The target is 2-amino-4-hydroxy-6-hydroxymethyldihydropteridine pyrophosphokinase from a Flavobacteriales bacterium.

Target sequence: MYKTVYLGLGTNLGNKLENLKNALDALKLQFGTPLQVSSIYESKPWGFVSSSSFLNLVVSYKIQQKPRQTLKICRSLEKKLGRKEKTKEGYESRIIDIDILIFGNLIVQDDDLKIPHPEIKKRLFVLEPLMEICRDEYIFNEYNIFLTRIKKEEKIKKIRFPELF

Starting binder sequence: MSEEERRRAEKEELKREYFRLEDERNRVHDEYVRVKLESGGDPSDRRRLKRLFREKDRLFQQMDEVWERLQAL

This is the structural model for those sequences.
Amino acid sequence: MYKTVYLGLGTNLGNKLENLKNALDALKLQFGTPLQVSSIYESKPWGFVSSSSFLNLVVSYKIQQKPRQTLKICRSLEKKLGRKEKTKEGYESRIIDIDILIFGNLIVQDDDLKIPHPEIKKRLFVLEPLMEICRDEYIFNEYNIFLTRIKKEEKIKKIRFPELF
Amino acid sequence: MSEEERRRAEKEELKREYFRLEDERNRVHDEYVRVKLESGGDPSDRRRLKRLFREKDRLFQQMDEVWERLQAL
Repeated sequence: MYKTVYLGLGTNLGNKLENLKNALDALKLQFGTPLQVSSIYESKPWGFVSSSSFLNLVVSYKIQQKPRQTLKICRSLEKKLGRKEKTKEGYESRIIDIDILIFGNLIVQDDDLKIPHPEIKKRLFVLEPLMEICRDEYIFNEYNIFLTRIKKEEKIKKIRFPELF
Repeated sequence: MSEEERRRAEKEELKREYFRLEDERNRVHDEYVRVKLESGGDPSDRRRLKRLFREKDRLFQQMDEVWERLQAL
């Protein structure tokens, strides 16, 4: 049985647009052609003057994999795509994050896997791209109140993704 | 013009159309959010929100068609 999964992608290191493109290419090999890909959204942590910005997007797929299988795939891709970047202090850092946001109508409350993702309602850089591409009216209506409330207080910059094709 | 050049030109035109539709979809999305924010639950606002959601879905369908043509090139 196919279900629609929404994945959140985020990056704040290296060539950020290239990181997102590489992640989408790898996900396409695993899950096929995406249903929708959001615009890219740029944000900076509150209170930081000189920190690198984050780029985020949300992508959806129609898949047959189960939630645990999907988590394994996402974690494997994060490791494969993120192994090449180190900080100046020698610490390894993540080039790409791939998070499961929503998985059909499933609710999962495991220690290492929570679906819907608990950060959806709290983060504009998740909510904005998710609501941009959500085609399910019930999901859209559930979350859009939180988007509306957060946008009263925060702004986020939309960026075109020329390398999507 | 060679077949290769014709295909590249068509691809670039389809990319421009995709992003034009994306901009339109996003404009409809932004209007939906604005109406929702300002709404007090009035029936006319509910009807407007429903129309905006349907319009957004219609734009998604147009984007799907452009996407399929891009994949075929």

All structures and binding effects here are computed estimates that only experiments could confirm.

## Trial 1: p.Tyr32Lys

Tyr32, in the binder's first helix, packed against the target's Phe140. Applied to the starting design, p.Tyr32Lys was predicted to strongly disfavor binding. No reliable bound arrangement emerged, probably because a flexible, charged chain was a poor substitute for a ring against Phe140.

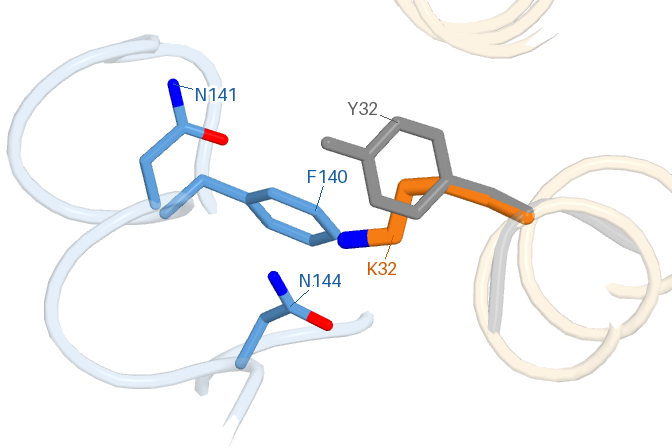
p.Tyr32Lys overlaid on the earlier pose, with the old side chain gray, the new one orange, and target Phe140, Asn141 and Asn144 blue. These views use one predicted model apiece and draw its polar contacts as dashes; only those that persist from model to model count as bonds in the text.

## Trial 2: p.His29Ile

One turn earlier, binder His29 rested on the target's Met131 and Phe140. With p.His29Ile, predicted binding went down sharply, and the binder could not be placed with confidence. The site may need a flat, polar group that branched isoleucine could not supply.

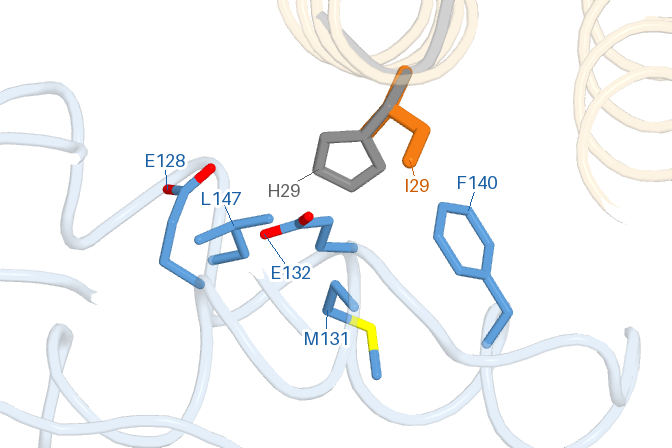
p.His29Ile overlaid on the earlier pose, near target Met131 and Phe140.

## Trial 3: p.Lys15Trp

Lys15, early in the binder's first helix, lay against the target's terminal Phe165. When p.Lys15Trp was introduced, modelled binding was greatly weakened. Again the docking was uncertain; perhaps the rigid indole did not fit where a slender lysine had. The starting design remained the current lead.

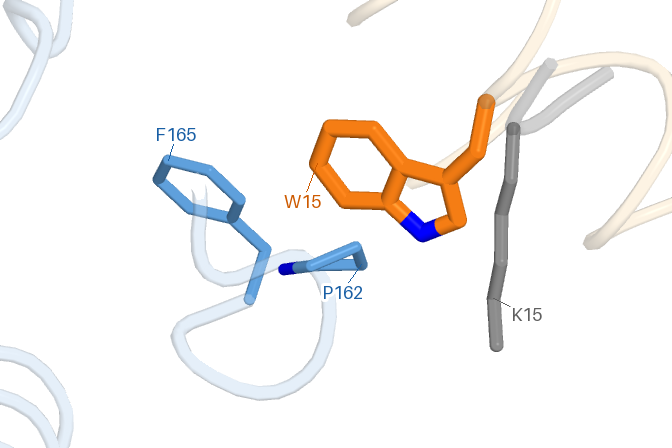
p.Lys15Trp beside target Pro162 and Phe165.

## Trial 4: p.Phe53Trp

Phe53, in the binder's second helix, packed on the target's Glu137 and Phe140. The mutation p.Phe53Trp was predicted to favor binding and was carried forward.

Tryptophan kept both contacts and reached the target's Arg135 and Asp136, so broader coverage of that loop likely helped. Binder Tyr32 also gained a hydrogen bond to target Glu137, although binder Lys56 lost one to the backbone of target Met131.

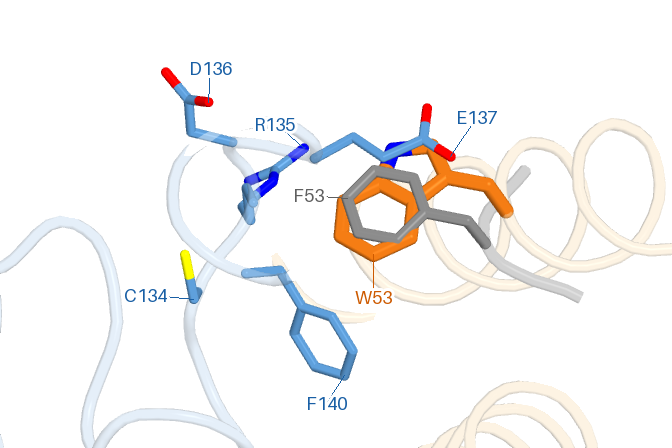
p.Phe53Trp with target Arg135, Asp136, Glu137 and Phe140.

## Trial 5: p.Phe60Tyr

Phe60, midway along the binder's second helix, sat against the target's Gln36, Ile133 and Arg135. With p.Phe60Tyr in the current lead, computed binding fell steeply.

The contacts did not explain this well: tyrosine kept all three and added a hydrogen bond to the backbone of target Glu132. Binder Val33 lost touch with target Phe140, so accommodating the hydroxyl may have shifted the fit.

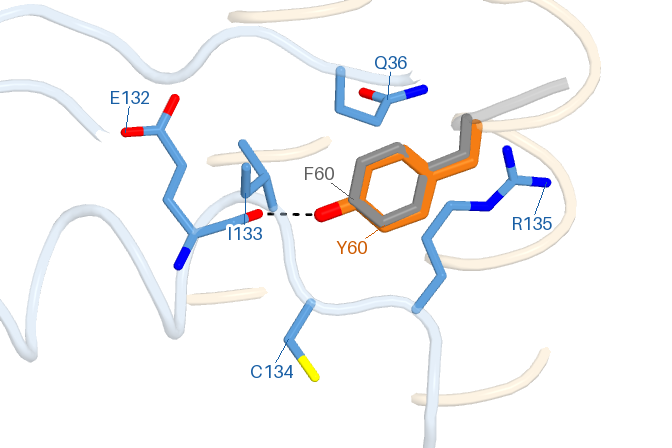
p.Phe60Tyr among target Gln36, Glu132, Ile133 and Arg135.

## Trial 6: p.Phe60Gln

The same binder ring, lying on target Gln36, Ile133 and Arg135, was next exchanged for an amide. When p.Phe60Gln was introduced, predicted binding was severely weakened. Glutamine no longer reached Ile133. Together with the tyrosine result, this suggested a site suited to a nonpolar ring of phenylalanine's size.

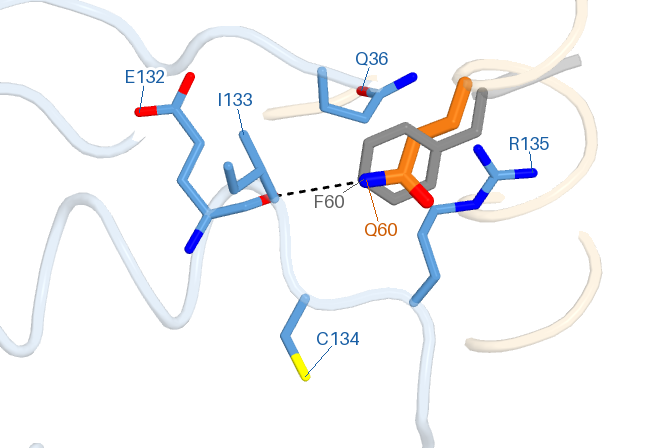
p.Phe60Gln near target Gln36, Ile133 and Arg135.

## Trial 7: p.Lys56Arg

Lys56, in the binder's second helix, only grazed the target's Cys134 and Phe140. Applied to the current lead, p.Lys56Arg favored binding in the prediction and was kept.

Arginine hydrogen-bonded to the backbone of the target's Met131, Glu132 and Cys134 and packed on Phe140. Its guanidinium group can donate to several carbonyls at once, which probably suited this spot where a target helix ends.

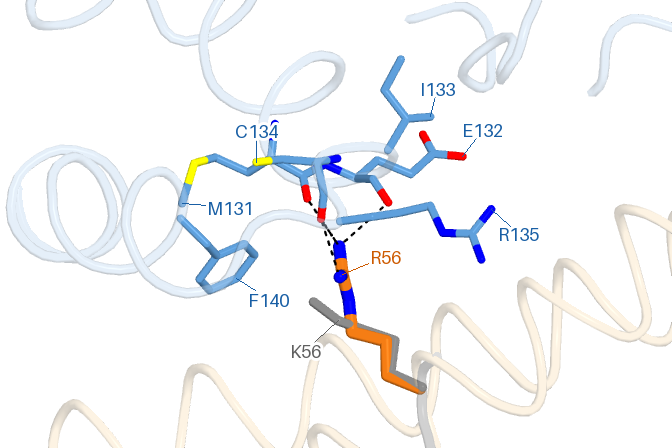
p.Lys56Arg with target Met131, Glu132, Cys134 and Phe140.

## Trial 8: p.Phe19Tyr

Phe19, in the binder's first helix, contacted the target's Arg160 and Phe165. With p.Phe19Tyr, expected binding stayed put, and the mutation was not adopted. Tyrosine retained both contacts and hydrogen-bonded to the backbone of target Phe161, a bond that may merely have replaced one to water.

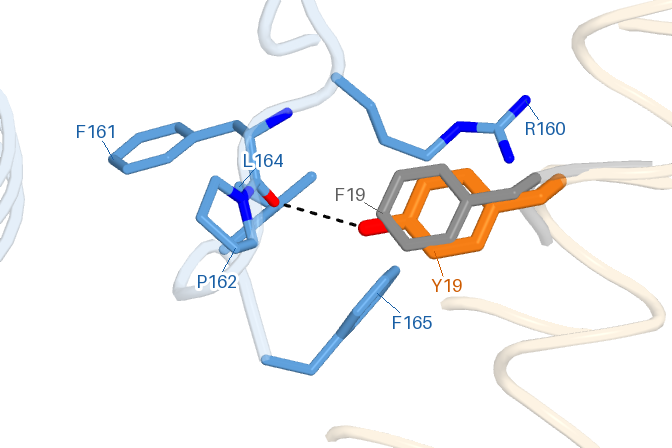
p.Phe19Tyr beside target Arg160, Phe161 and Phe165.

## Trial 9: p.Val33Tyr

Val33, in the binder's first helix, touched the target's Leu147. When p.Val33Tyr was introduced, modelled binding was weakened, so valine stayed. Tyrosine spread across the target's Asn144, Leu147 and Thr148. The added contacts did not account for the decline, though the ring may have crowded that helix.

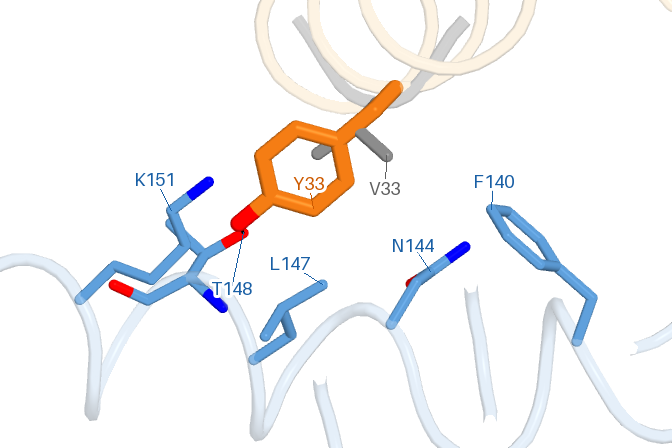
p.Val33Tyr against target Asn144, Leu147 and Thr148.

## Trial 10: p.Leu37His

A turn further along, binder Leu37 leaned on the target's Thr148. Applied to the current lead, p.Leu37His was predicted to be binding-neutral and was left out. Histidine made the same contact, while binder Tyr32 gained one with target Asn141. This position apparently did not need a hydrophobic side chain.

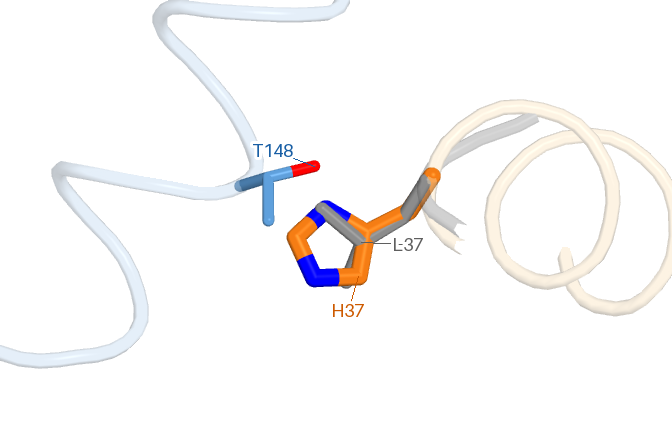
p.Leu37His next to target Thr148.

## Trial 11: p.Gln62Lys

Gln62, in the binder's second helix, had no lasting contact with the target. With p.Gln62Lys, computed binding hardly moved, and glutamine was retained. Lysine found no steady partner either, which likely explained why the extra charge mattered so little.

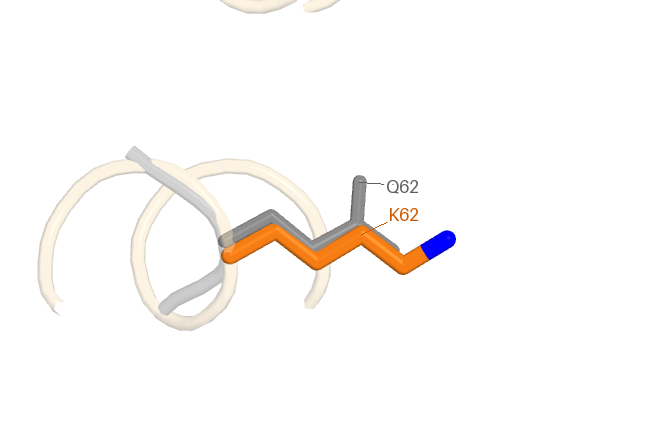
p.Gln62Lys, with no target residue close enough to draw.

## Trial 12: p.Asn26Asp

Asn26, in the binder's first helix, brushed the target's Ser39, Glu132 and Lys158. When p.Asn26Asp was introduced, predicted binding was essentially unchanged, and the current lead stood. Aspartate formed a salt bridge with Lys158 but sat near the negative Glu132, so attraction and repulsion plausibly cancelled.

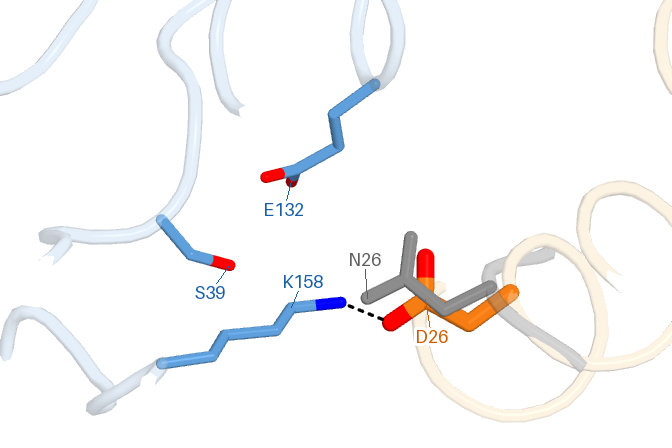
p.Asn26Asp among target Ser39, Glu132 and Lys158.

## Trial 13: p.Gln61Asp

Gln61, in the binder's second helix, made glancing contact with the target's Arg135. The mutation p.Gln61Asp was binding-neutral in the model and was not kept. Aspartate formed a salt bridge with Arg135, but binder Asp57 and Asp64 already paired with that arginine, perhaps leaving little to gain.

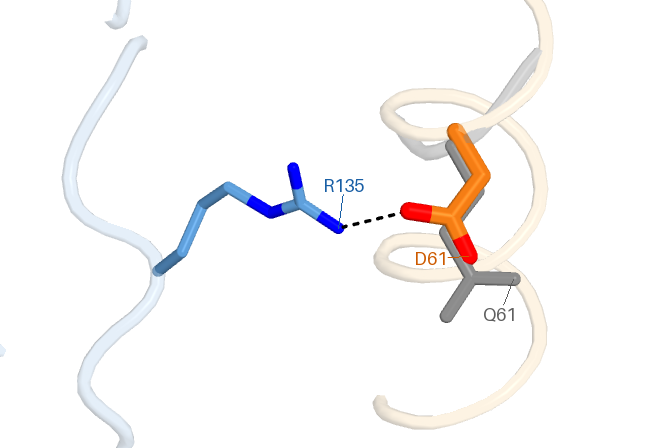
p.Gln61Asp beside target Arg135.

## Trial 14: p.Arg25Glu

Arg25, in the binder's first helix, formed a salt bridge with the target's Glu132. With p.Arg25Glu in the current lead, predicted binding dropped drastically, and no dependable complex was found. The charge reversal presumably turned attraction into repulsion, with binder Glu22 already near the same carboxylate.

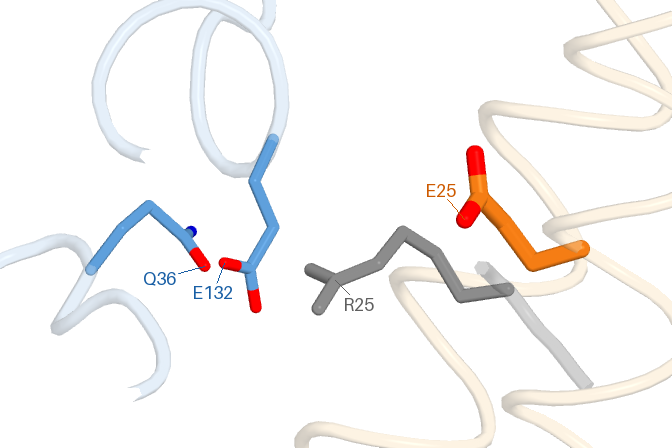
p.Arg25Glu near target Gln36 and Glu132.

## Trial 15: p.Phe19Gln

Binder Phe19 still lay on the target's Arg160 and Phe165. When p.Phe19Gln was introduced, expected binding remained about the same, so phenylalanine stayed. Glutamine held on to Arg160 but lost Phe165. With tyrosine also tolerated, the ring itself seemed dispensable, possibly because other binder residues covered Phe165.

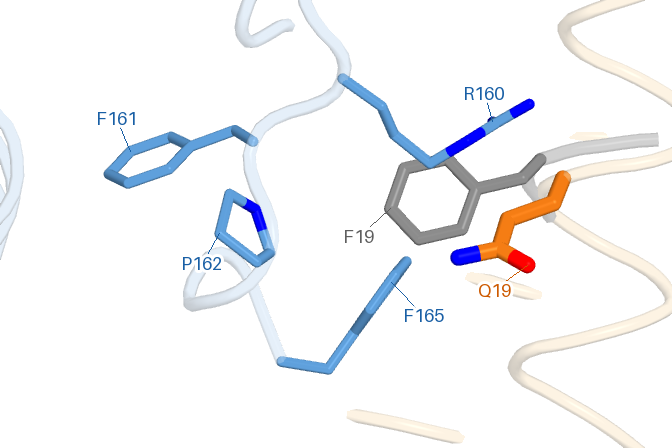
p.Phe19Gln near target Arg160 and Phe165.

## Trial 16: p.Glu22Gln

Glu22, in the binder's first helix, placed a negative charge near the target's Glu132. The mutation p.Glu22Gln was predicted to favor binding, and the variant became the current lead.

Glutamine only skimmed the target's Val37, Ser38, Ser39 and Glu132, so the benefit probably came from removing repulsion. Packing also spread elsewhere: binder Phe19 reached target Phe161 and Pro162, and binder Trp67 reached target Val37.

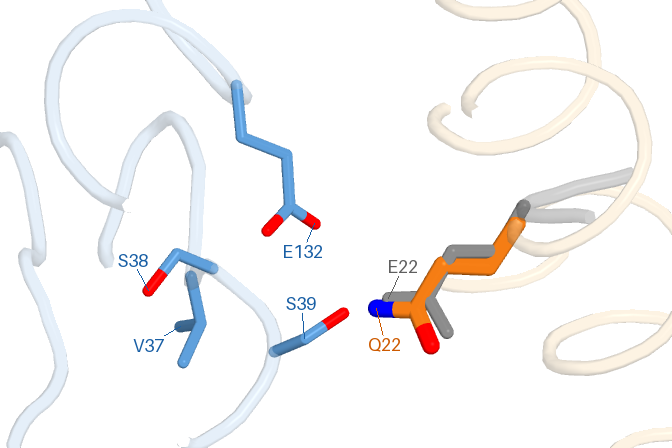
p.Glu22Gln with target Val37, Ser38, Ser39 and Glu132.

## Trial 17: p.His29Arg

Binder His29 still packed on the target's Met131 and Phe140. With p.His29Arg, computed binding held level, and histidine was retained.

Arginine gave up Met131 but packed on the target's Phe140 and Leu147 and formed a salt bridge with Glu128, perhaps offset by the nearby positive Lys151. Unlike isoleucine, both tolerated residues offered a flat, polar group.

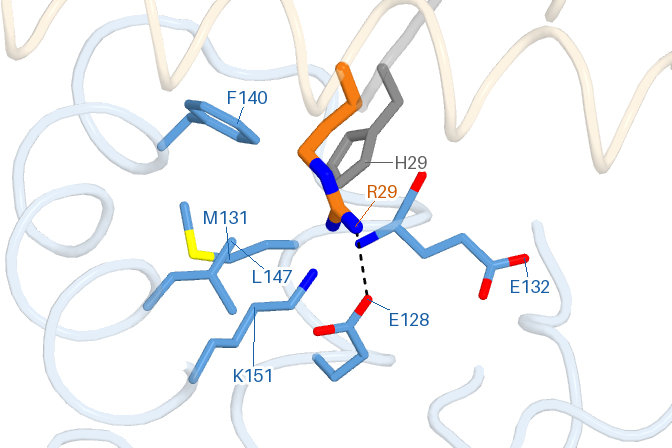
p.His29Arg among target Glu128, Phe140, Leu147 and Lys151.

## Trial 18: p.Tyr32Phe

By now, binder Tyr32 both packed on the target's Phe140 and hydrogen-bonded to Glu137 and Asn141. When p.Tyr32Phe was introduced, predicted binding was virtually unchanged, and tyrosine stayed. Phenylalanine lost both bonds but kept the packing. Given the earlier lysine result, the ring appeared to matter more than the hydroxyl.

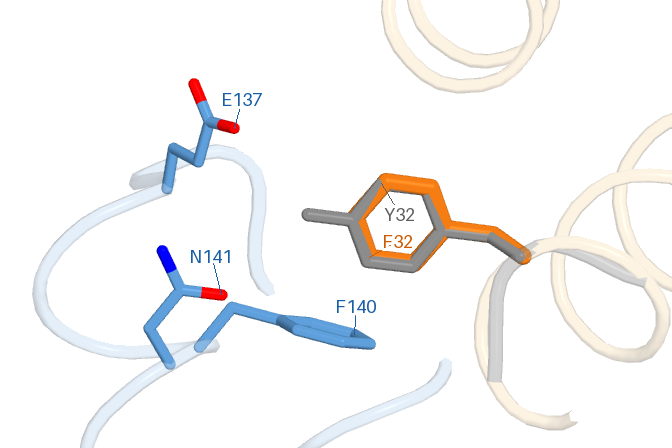
p.Tyr32Phe with target Glu137, Phe140 and Asn141.

## Trial 19: p.Phe60Thr

Binder Phe60 still spanned the target's Gln36, Ile133 and Arg135. Applied to the current lead, p.Phe60Thr was predicted to heavily disfavor binding. Threonine touched only Arg135, and binder Trp53 lost its packing on that residue. Like glutamine, it probably left Ile133 poorly covered.

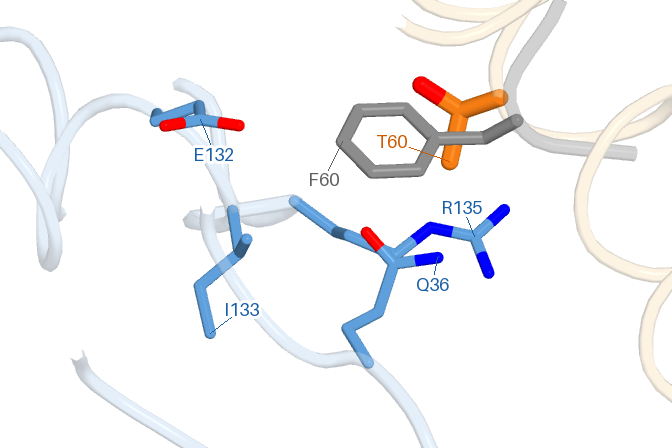
p.Phe60Thr near target Gln36, Ile133 and Arg135.

## What the predictions favor

The best design overall carried p.Glu22Gln/p.Phe53Trp/p.Lys56Arg. Its predicted binding was far better than the starting design's, and its interface was modelled with confidence.

Final binder sequence: MSEEERRRAEKEELKREYFRLQDERNRVHDEYVRVKLESGGDPSDRRRLKRLWRERDRLFQQMDEVWERLQAL

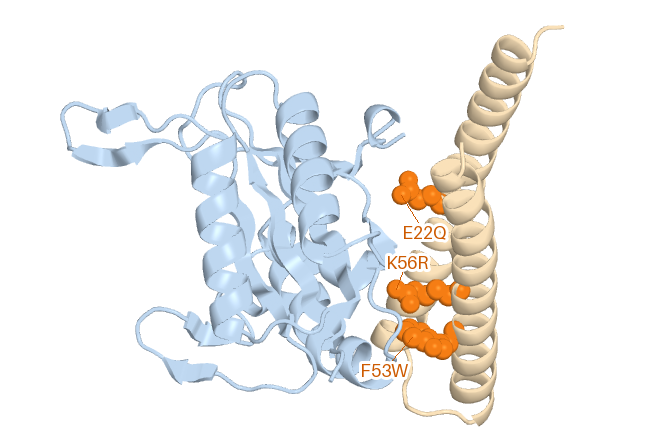
The final complex, with the target pale blue, the binder pale orange and the side chains that differ from the start as orange spheres.

Around the target's Phe140, the predictions favored an aromatic ring at binder position 32, histidine or arginine at 29, compact valine at 33 and tryptophan at 53. Binder position 56 did better with arginine, which bonded to the target's backbone. Position 60 preferred phenylalanine against target Ile133 over every alternative tried.

Near the target's Glu132, they favored a positive side chain at binder position 25 and a neutral one at 22. At the target's Phe165, slender lysine was preferred to tryptophan at binder position 15. Binder Tyr18, Trp67 and Leu70 also covered Phe165, but were never varied. Binder positions 19, 26, 37, 61 and 62 tolerated the mutations tried.

The predictions argued against uncompensated negative charge near target Glu132, bulky rings at binder positions 15 and 33, lysine at 32, isoleucine at 29 and polar groups at 60. An extra hydrogen bond or salt bridge was, by itself, no guarantee of better predicted binding.